# Editing an antibody Fv against bacterial ribosomal protein bL17

The target, large ribosomal subunit protein bL17: MRHRNSGRRFDMDSTQRKAMFRNLVTSLVLHGSIRTTEERAKELRKVADRLVTIGKSAPSIEGLEGEALAKAKALRVNAIRRARQVLMDGEAVNVLFREVAPRLQTRAGGYTRVIKAGLRPGDSARMAVIQLVEAVEG

The starting antibody Fv: VH: QVQLVQSGAEVKKPGASVKVSCKASGYYSKKGMIHWVRQAPGQRPEWMGWIILHNGETKYSQKFQDRVNLTRDTSASTVFMELINLRFEDTAIYYCIRGVYHSPWGQGTLVTVSS VL: EIVLTQSPLSLPVTLGQPASISCRSSQDLVDDDGDNWLNWFQQRPGQSPRRLIYKASNRSSGVPDRFSGSGSGTDFTLRISRVEAEDIGVYYCMQHVELSLTFGQGTRLEIK

Predicted structure:
Amino acid sequence: MRHRNSGRRFDMDSTQRKAMFRNLVTSLVLHGSIRTTEERAKELRKVADRLVTIGKSAPSIEGLEGEALAKAKALRVNAIRRARQVLMDGEAVNVLFREVAPRLQTRAGGYTRVIKAGLRPGDSARMAVIQLVEAVEG
Amino acid sequence: QVQLVQSGAEVKKPGASVKVSCKASGYYSKKGMIHWVRQAPGQRPEWMGWIILHNGETKYSQKFQDRVNLTRDTSASTVFMELINLRFEDTAIYYCIRGVYHSPWGQGTLVTVSS
Amino acid sequence: EIVLTQSPLSLPVTLGQPASISCRSSQDLVDDDGDNWLNWFQQRPGQSPRRLIYKASNRSSGVPDRFSGSGSGTDFTLRISRVEAEDIGVYYCMQHVELSLTFGQGTRLEIK
């Protein structure tokens, strides 16, 4: 049976594509920097920015009591549930809420940077590194 | 905050090799990436390569790709730059640099190649 | 390869006077978000480089406000409004719109 490339012009099906981006964003959260194709990095930025926004929506519970504490805890549970729909790894969820979101609280947006990383040997695919920002200074 | 501490100065003969270490300390010391540059006397800094810490993935400058090797020791948050077949023109201060923001720089490691 | 060209290469100034350093790039340094990925570094004698300015115009923490950066695209300027004795050293521009970093030739600032 000869291979035809008509199916290769379409990306993976929507289920496979979602799983790929969940794996990529999980790795980005865990490791801070990952290398992928430039096209995937640009798309991954959208997923990562949304995820960081979810993480930032979880209020601190420190110093709260009574009704304020109960409301804050409910908001955190809801944010964690939303993040778990995307992140496949419990440690990645912990990293998002304990490390990434807190350090980016004062930043209004642009939580990632996509940097060109040259061509991949063999197929000359345009590669990039996508990074979570580590400090407010950019 | 992250600090980068490099190994001490080295004197080598032509044809030898050198291995410079760079230890990161502080939060996120095992995440992100490290660049290596060198600066010959009176010259601009010159990029040698980068390494991604979590998986050891590297990219090298075309000038150095046949002679440089970047590695890491994930248990100690240490990166190594090895340069082989040293020449007199390899005399320089070698710096490691924390990734995205290019700050901080290590304190530098003077490598002197002399006969 | 992105080539950065600084001018002047040697800059003698009188204390208290302004200084201005130019950096031109062979390629546009603007990313898809509109940010200019051009940093300025100061290297005092015997020290590692210190970042002064990031993203063309943002002063790093702890850098005196007499230092400022401006420009976009391919043309960038570092200005020192009033030169002080501690400003002696070499100043470099650097691009990181790509991960293969390149630096300008350096501008040696000296007191007359």

Binder residues are labeled HC (heavy chain) or LC (light chain), and unlabeled residues belong to the target. Numbering is sequential along each chain. All structures and binding effects described here are computed rather than measured.

The site spans strands carrying Ser33 to Arg35, Arg113 to Ala117, and Val129 and Gln131. Around them lie the helical residues His31, Arg45, Glu99 and Arg103, and the C-terminal stretch from Val133 to Gly138. In the starting design, CDR-H1 and CDR-H2 meet His31, CDR-H2 also reaches Arg35, and CDR-H3 lies against the C-terminal stretch. The light chain covers Arg113 and Ile115 and forms salt bridges with Lys42 and Arg45. Each step is compared with the parent, meaning the best design so far.

## Step 1: HC Tyr101Phe

It would seem that HC Tyr101Phe leaves predicted affinity where it was. In CDR-H3, the tyrosine rests against Val133 and Glu134, while the phenylalanine keeps Val133 and meets Gly138. The hydroxyl therefore appears dispensable when the ring remains. The starting design stays the parent.

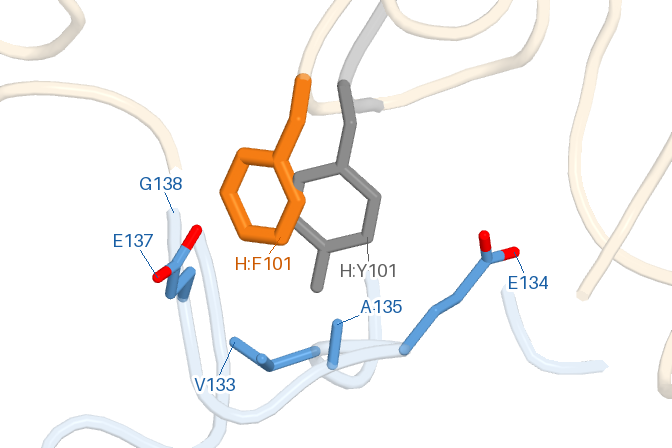
HC Tyr101Phe, with the old side chain in gray, the new one in orange, and target residues including Val133, Glu134 and Gly138 in blue. Throughout, dashed lines are the polar contacts of just the one model drawn; the text counts only contacts that most of the models share.

## Step 2: HC His54Ser + HC Tyr101Arg

Modeling suggests that HC His54Ser + HC Tyr101Arg greatly loosens binding relative to the parent. There, HC His54 in CDR-H2 lies against His31, and HC Tyr101 against Val133 and Glu134. The variant cannot be placed reliably on the target, so its contacts are unknown. Trading aromatic rings for a small polar group and a flexible cation may cost packing, but the two effects cannot be separated. Neither edit is kept.

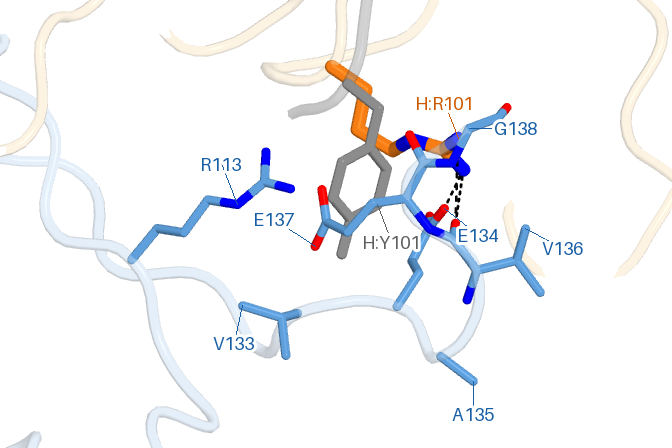
HC Tyr101Arg beside target Arg113 and the stretch from Val133 to Gly138.

## Step 3: HC Ile52Trp

Predicted binding by the HC Ile52Trp variant falls far behind that of the parent. The CDR-H2 isoleucine only grazes Ser33, Arg35 and Val129, and with tryptophan no dependable complex emerges. A loosely filled space is not necessarily a large one, and the rigid indole probably needs more room than these strands allow. The edit is dropped.

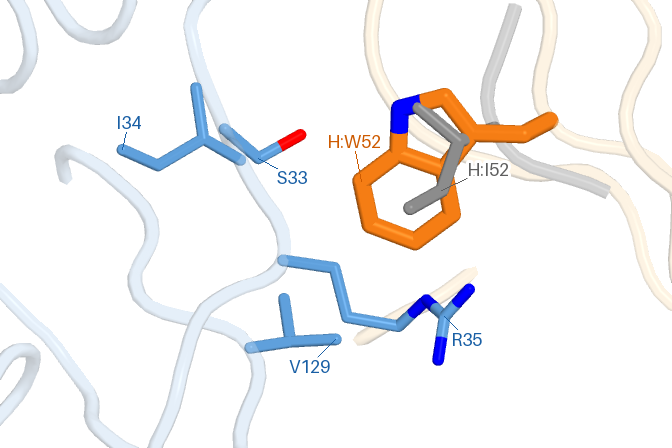
HC Ile52Trp with target Ser33, Ile34, Arg35 and Val129.

## Step 4: LC Asp33Ser

With LC Asp33Ser, the binder's predicted hold on the target is essentially unchanged. The salt bridge from this CDR-L1 position to Arg45 becomes a hydrogen bond, and elsewhere HC His54 gains contact with Ile34. A neutral polar partner seems to serve Arg45 about as well as a charged one. The parent is retained.

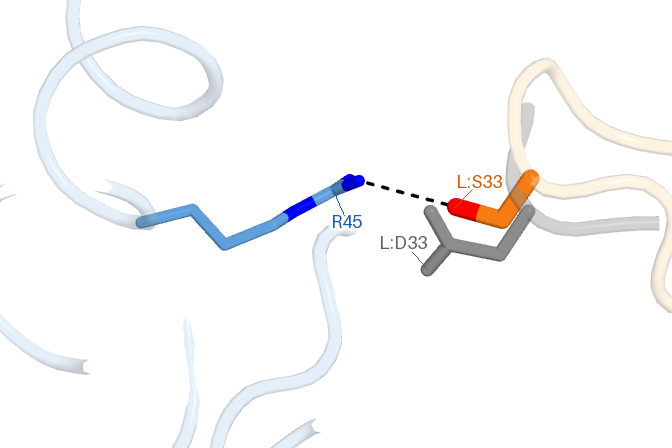
LC Asp33Ser with target Arg45.

## Step 5: HC Ile34Val + HC Ile52Leu + HC Tyr101Phe

It would seem that HC Ile34Val + HC Ile52Leu + HC Tyr101Phe raises predicted affinity. HC position 34, in CDR-H1, has no lasting target contact before or after. HC Leu52 settles against Ser33, which the isoleucine only brushes, and HC Phe101 stays on Val133. Nearby, HC His54 gains packing with Ile34 and a hydrogen bond to the Ser33 backbone.

Leucine branches farther from the backbone than isoleucine, which may let CDR-H2 sit closer to the strand. HC Tyr101Phe alone is neutral, pointing toward the other edits, although neither is isolated. All three pass into the new parent.

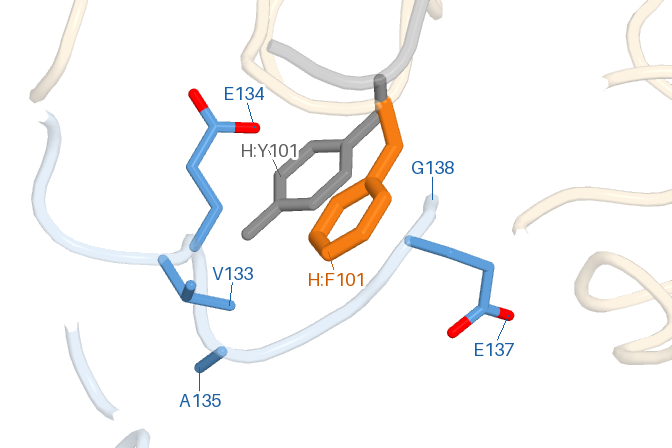
HC Tyr101Phe near target Val133, Glu134 and Gly138.

## Step 6: HC Tyr28Pro + HC Lys31Leu

The modeled complex suggests that HC Tyr28Pro + HC Lys31Leu weakens binding. In the parent's CDR-H1, HC Tyr28 touches and hydrogen-bonds to Arg103, while HC Lys31 lies along Leu30 and His31 and pairs with Glu99. Proline keeps only the packing with Arg103, and leucine makes no stable contact. The backbone hydrogen bond between HC Gly32 and His31 also disappears. Both the lost charge pair and a loop reshaped by proline could contribute. The edits are set aside.

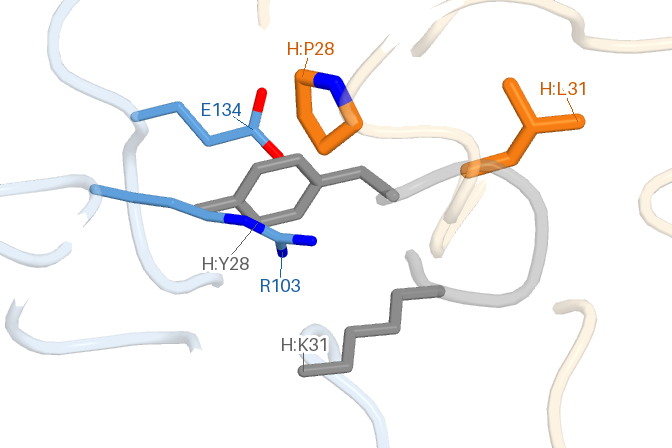
HC Tyr28Pro + HC Lys31Leu with target Arg103 and Glu134, the old binder superimposed on the new pose.

## Step 7: HC Gly32Pro

Binding by the HC Gly32Pro variant is predicted to trail the parent's by a wide margin. This CDR-H1 glycine shares a backbone hydrogen bond with His31, whereas the variant has no trustworthy placement. Proline lacks an amide hydrogen and cannot adopt many conformations open to glycine, so it plausibly disrupts that close approach. The glycine stays.

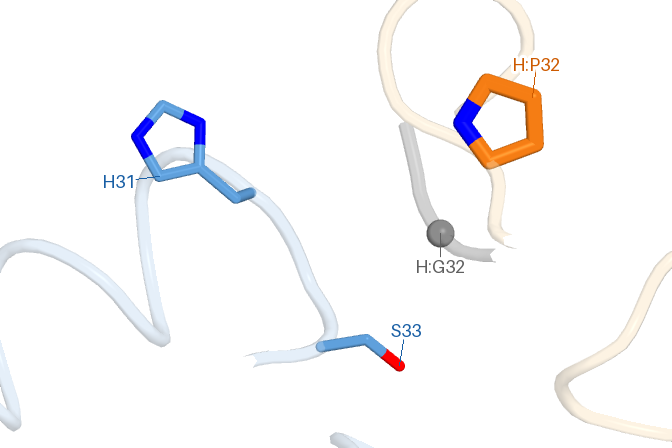
HC Gly32Pro with target His31 and Ser33.

## Step 8: HC His54Tyr + HC Glu57Tyr

With HC His54Tyr + HC Glu57Tyr, the computed hold on the target tightens. HC Tyr54 keeps the histidine's packing with His31 and Ile34, extends it to Ser33, and hydrogen-bonds to the backbone of Arg35 instead of Ser33. HC Tyr57 still lies against Arg35, with a hydrogen bond replacing the glutamate's salt bridge. Elsewhere, HC Leu52 reaches Val129, and HC Phe101 and LC Tyr54 both meet Val136.

Tyrosine combines a broad face with a polar tip, which probably suits a strand offering free backbone groups and a long arginine. The gain belongs to this CDR-H2 pair jointly, and both edits are carried forward.

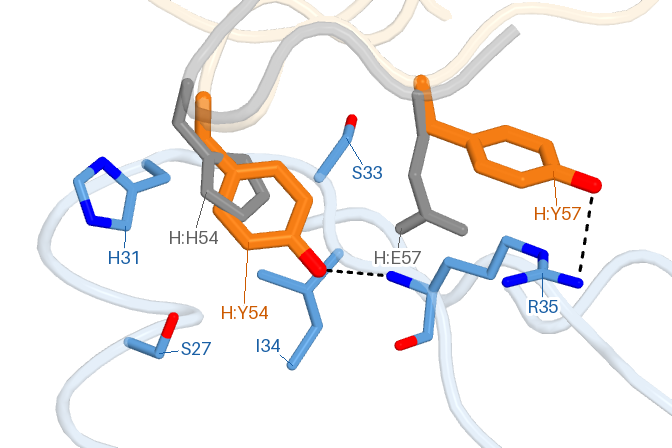
HC His54Tyr + HC Glu57Tyr with target His31, Ser33, Ile34 and Arg35.

## Step 9: HC Phe101Ala + LC Arg59Thr

It would seem that HC Phe101Ala + LC Arg59Thr leaves predicted affinity much lower. The phenylalanine covers Val133 and Val136, whereas alanine merely skims Arg113 and Glu134. HC Leu52 also loses Val129, and LC Tyr54 loses Val136. LC position 59, in CDR-L2, has no persistent target contact in either form. Removal of the ring from a hydrophobic surface is thus the likelier cause, although it is not tested alone. The parent stands.

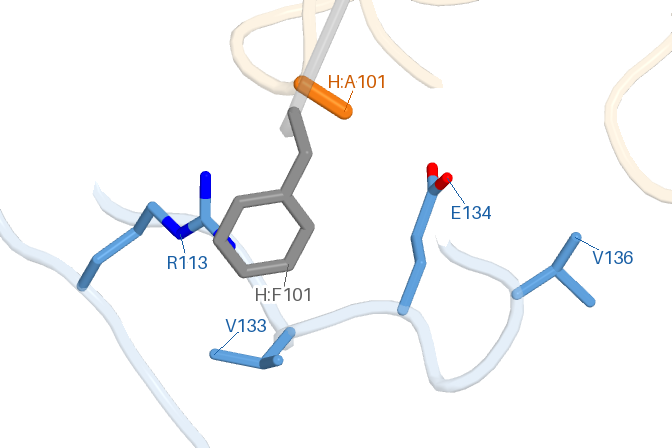
HC Phe101Ala with target Arg113, Val133, Glu134 and Val136.

## Step 10: HC Tyr27Arg + HC Tyr54Phe

The modeled complex suggests that HC Tyr27Arg + HC Tyr54Phe loosens binding sharply. In CDR-H1, HC Tyr27 rests on Glu99 and Arg103 and hydrogen-bonds to Glu99, while the arginine bonds only to the backbone of Arg98. Without the hydroxyl, HC Phe54 loses the bond to the Arg35 backbone and withdraws from Ser33 and Ile34, keeping His31. HC Tyr28 picks up Glu99, but the Val129 and Val136 contacts gained in step 8 vanish. Either tyrosine may help seat the heavy chain, and both remain in the parent.

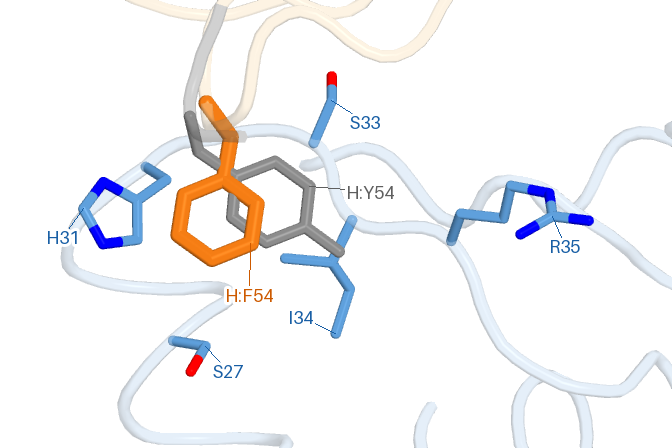
HC Tyr54Phe with target His31, Ser33, Ile34 and Arg35.

## Step 11: HC Met33Asp

Predicted binding by the HC Met33Asp variant resembles that of the parent. The CDR-H1 methionine lightly touches Ser33 and Gln131, and aspartate forms a hydrogen bond with Gln131. Around it, HC Trp50 takes over Val129 from HC Leu52 and LC Leu99, HC Leu52 meets Ile34, and LC Tyr54 exchanges Val136 for a bond to the Glu137 backbone. These gains and losses apparently cancel, and the edit is not adopted.

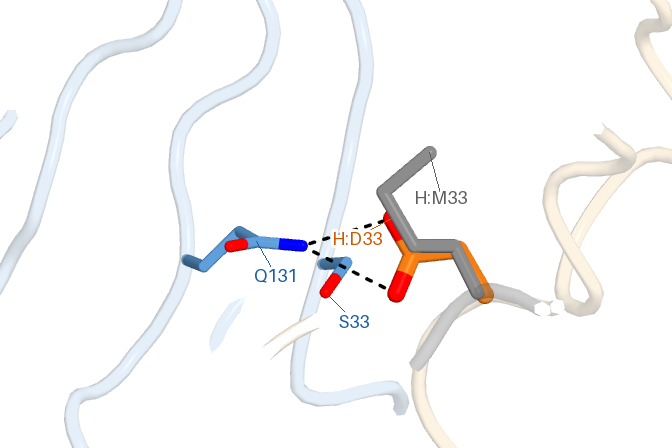
HC Met33Asp with target Ser33 and Gln131.

## Step 12: HC Tyr28Trp + HC Tyr54Val + LC Asp32Tyr

With HC Tyr28Trp + HC Tyr54Val + LC Asp32Tyr, the expected hold on the target loosens greatly. In the parent, HC Tyr28 leans on Arg103, HC Tyr54 spans His31 to Arg35, and LC Asp32 in CDR-L1 pairs with Lys42 while lying near the like-charged Glu38. The variant's position is too uncertain to assign contacts. Valine has neither the reach nor the hydroxyl of tyrosine, but added bulk at the other positions could also be responsible. None of the edits is kept.

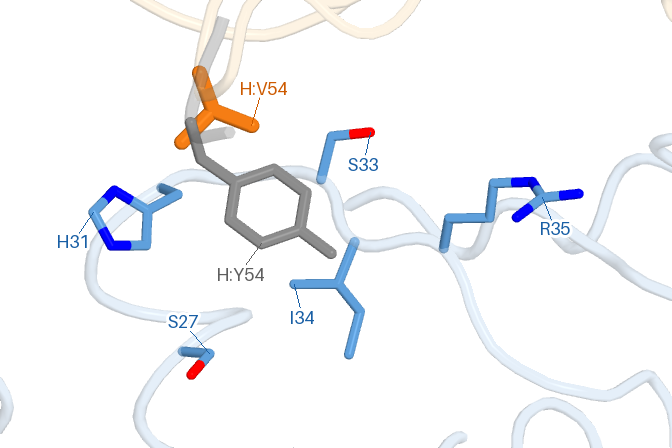
HC Tyr54Val with target His31, Ser33, Ile34 and Arg35.

## Step 13: HC Gly99Leu

It would seem that HC Gly99Leu leaves predicted affinity higher. The CDR-H3 glycine scarcely reaches Glu134, and leucine has no consistent contact with the target. HC Leu52 shifts from Val129 to Ile34, while HC Val100 loses Gln131 and HC Phe101 loses Val133. These contacts do not explain the gain, though replacing a flexible glycine might steady the loop. The variant becomes the parent.

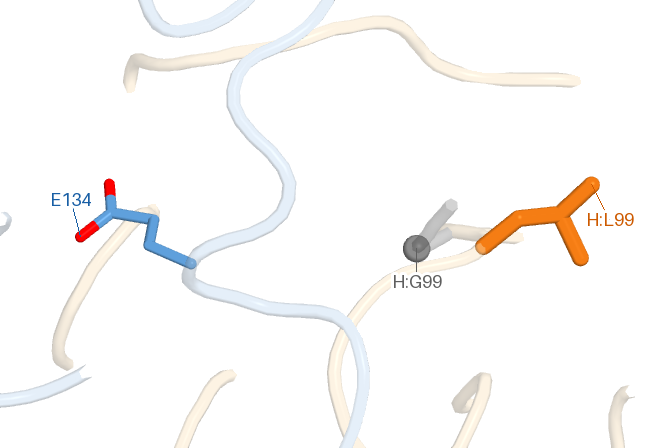
HC Gly99Leu with target Glu134.

## Step 14: HC Tyr57Phe

The modeled complex suggests that HC Tyr57Phe makes little difference to binding. Phenylalanine gives up the hydrogen bond to Arg35 but still lies against it. The ring, a common partner for arginine, appears sufficient here. The parent keeps its tyrosine.

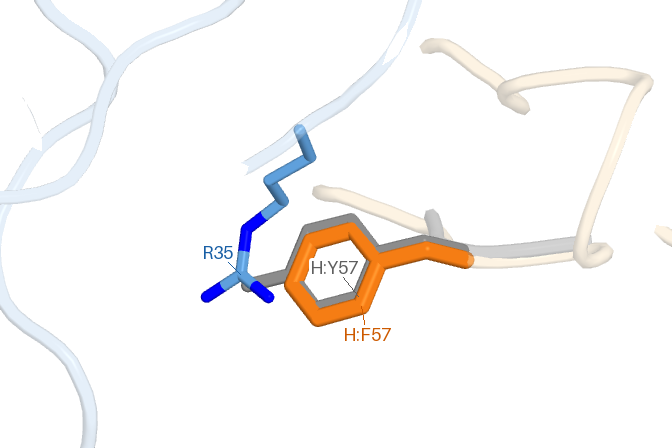
HC Tyr57Phe with target Arg35.

## Step 15: HC Leu52Ile + HC Tyr57Glu

Predicted binding by the HC Leu52Ile + HC Tyr57Glu variant, which restores two starting residues, trails that of the parent. Leucine contacts Ser33, Ile34 and Arg35, whereas isoleucine retains only Arg35. Glutamate recovers its salt bridge to Arg35 and LC Leu99 gains Ala117, but HC Tyr54 loses its bond to the Arg35 backbone. The CDR-H2 residues therefore seem to fit as a unit, although the share of each edit is unknown. Neither is adopted.

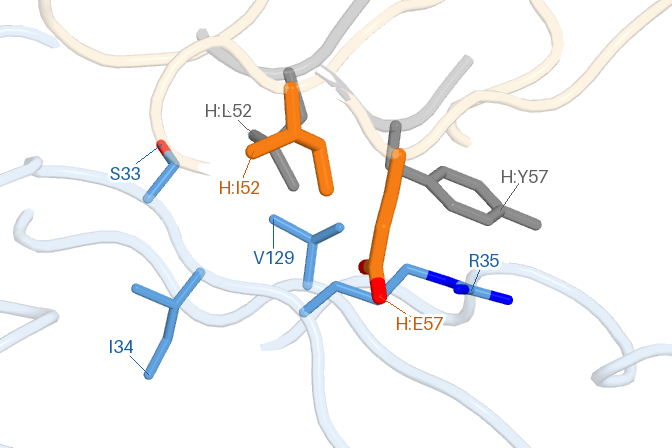
HC Leu52Ile + HC Tyr57Glu with target Ser33, Ile34, Arg35 and Val129.

## The resulting design

The best design is that of step 13, carrying HC Ile34Val + HC Ile52Leu + HC His54Tyr + HC Glu57Tyr + HC Gly99Leu + HC Tyr101Phe. It is predicted to bind far better than the starting Fv, through a confidently modeled interface.

Its sequence: VH: QVQLVQSGAEVKKPGASVKVSCKASGYYSKKGMVHWVRQAPGQRPEWMGWILLYNGYTKYSQKFQDRVNLTRDTSASTVFMELINLRFEDTAIYYCIRLVFHSPWGQGTLVTVSS VL: EIVLTQSPLSLPVTLGQPASISCRSSQDLVDDDGDNWLNWFQQRPGQSPRRLIYKASNRSSGVPDRFSGSGSGTDFTLRISRVEAEDIGVYYCMQHVELSLTFGQGTRLEIK

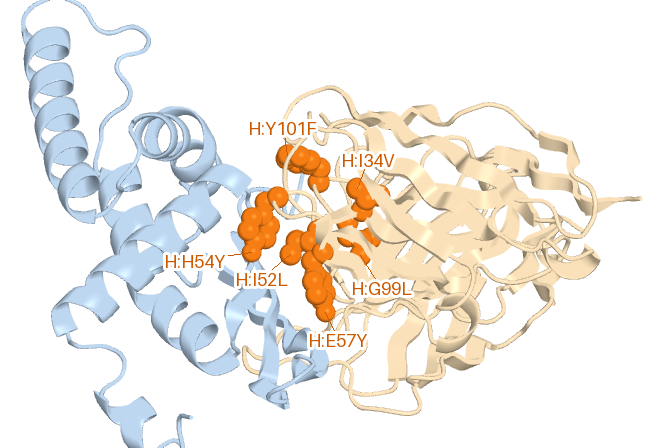
The whole final complex, with the target in pale blue, the binder in pale orange, and side chains that differ from the start as orange spheres.

## What bL17 asks of a binder

The predictions favor a CDR-H2 fitted closely to the segment from His31 to Arg35. That means leucine at HC 52, a tyrosine at HC 54 able to bond to the target backbone, and an aromatic ring at HC 57, with or without a hydroxyl. In CDR-H1, they favor keeping HC Gly32 against the His31 backbone, HC Lys31 paired with Glu99, and HC Tyr27 on Glu99 and Arg103. In CDR-H3, they favor an aromatic residue at HC 101 beside the C-terminal stretch, and leucine over glycine at HC 99 for reasons the contacts leave open. The unedited light chain holds Arg113 through LC Trp37 and LC His96, and Ile115 and Val129 through LC Leu99. Serine is tolerated at LC 33, as is aspartate at HC 33.

The clearest choices to avoid are tryptophan at HC 52 and proline at HC 32, each predicted to be very costly alone. On the less direct evidence of combined edits, the predictions also disfavor serine, valine or phenylalanine at HC 54, removal of the ring at HC 101, and disruption of the CDR-H1 contacts with Glu99 and Arg103.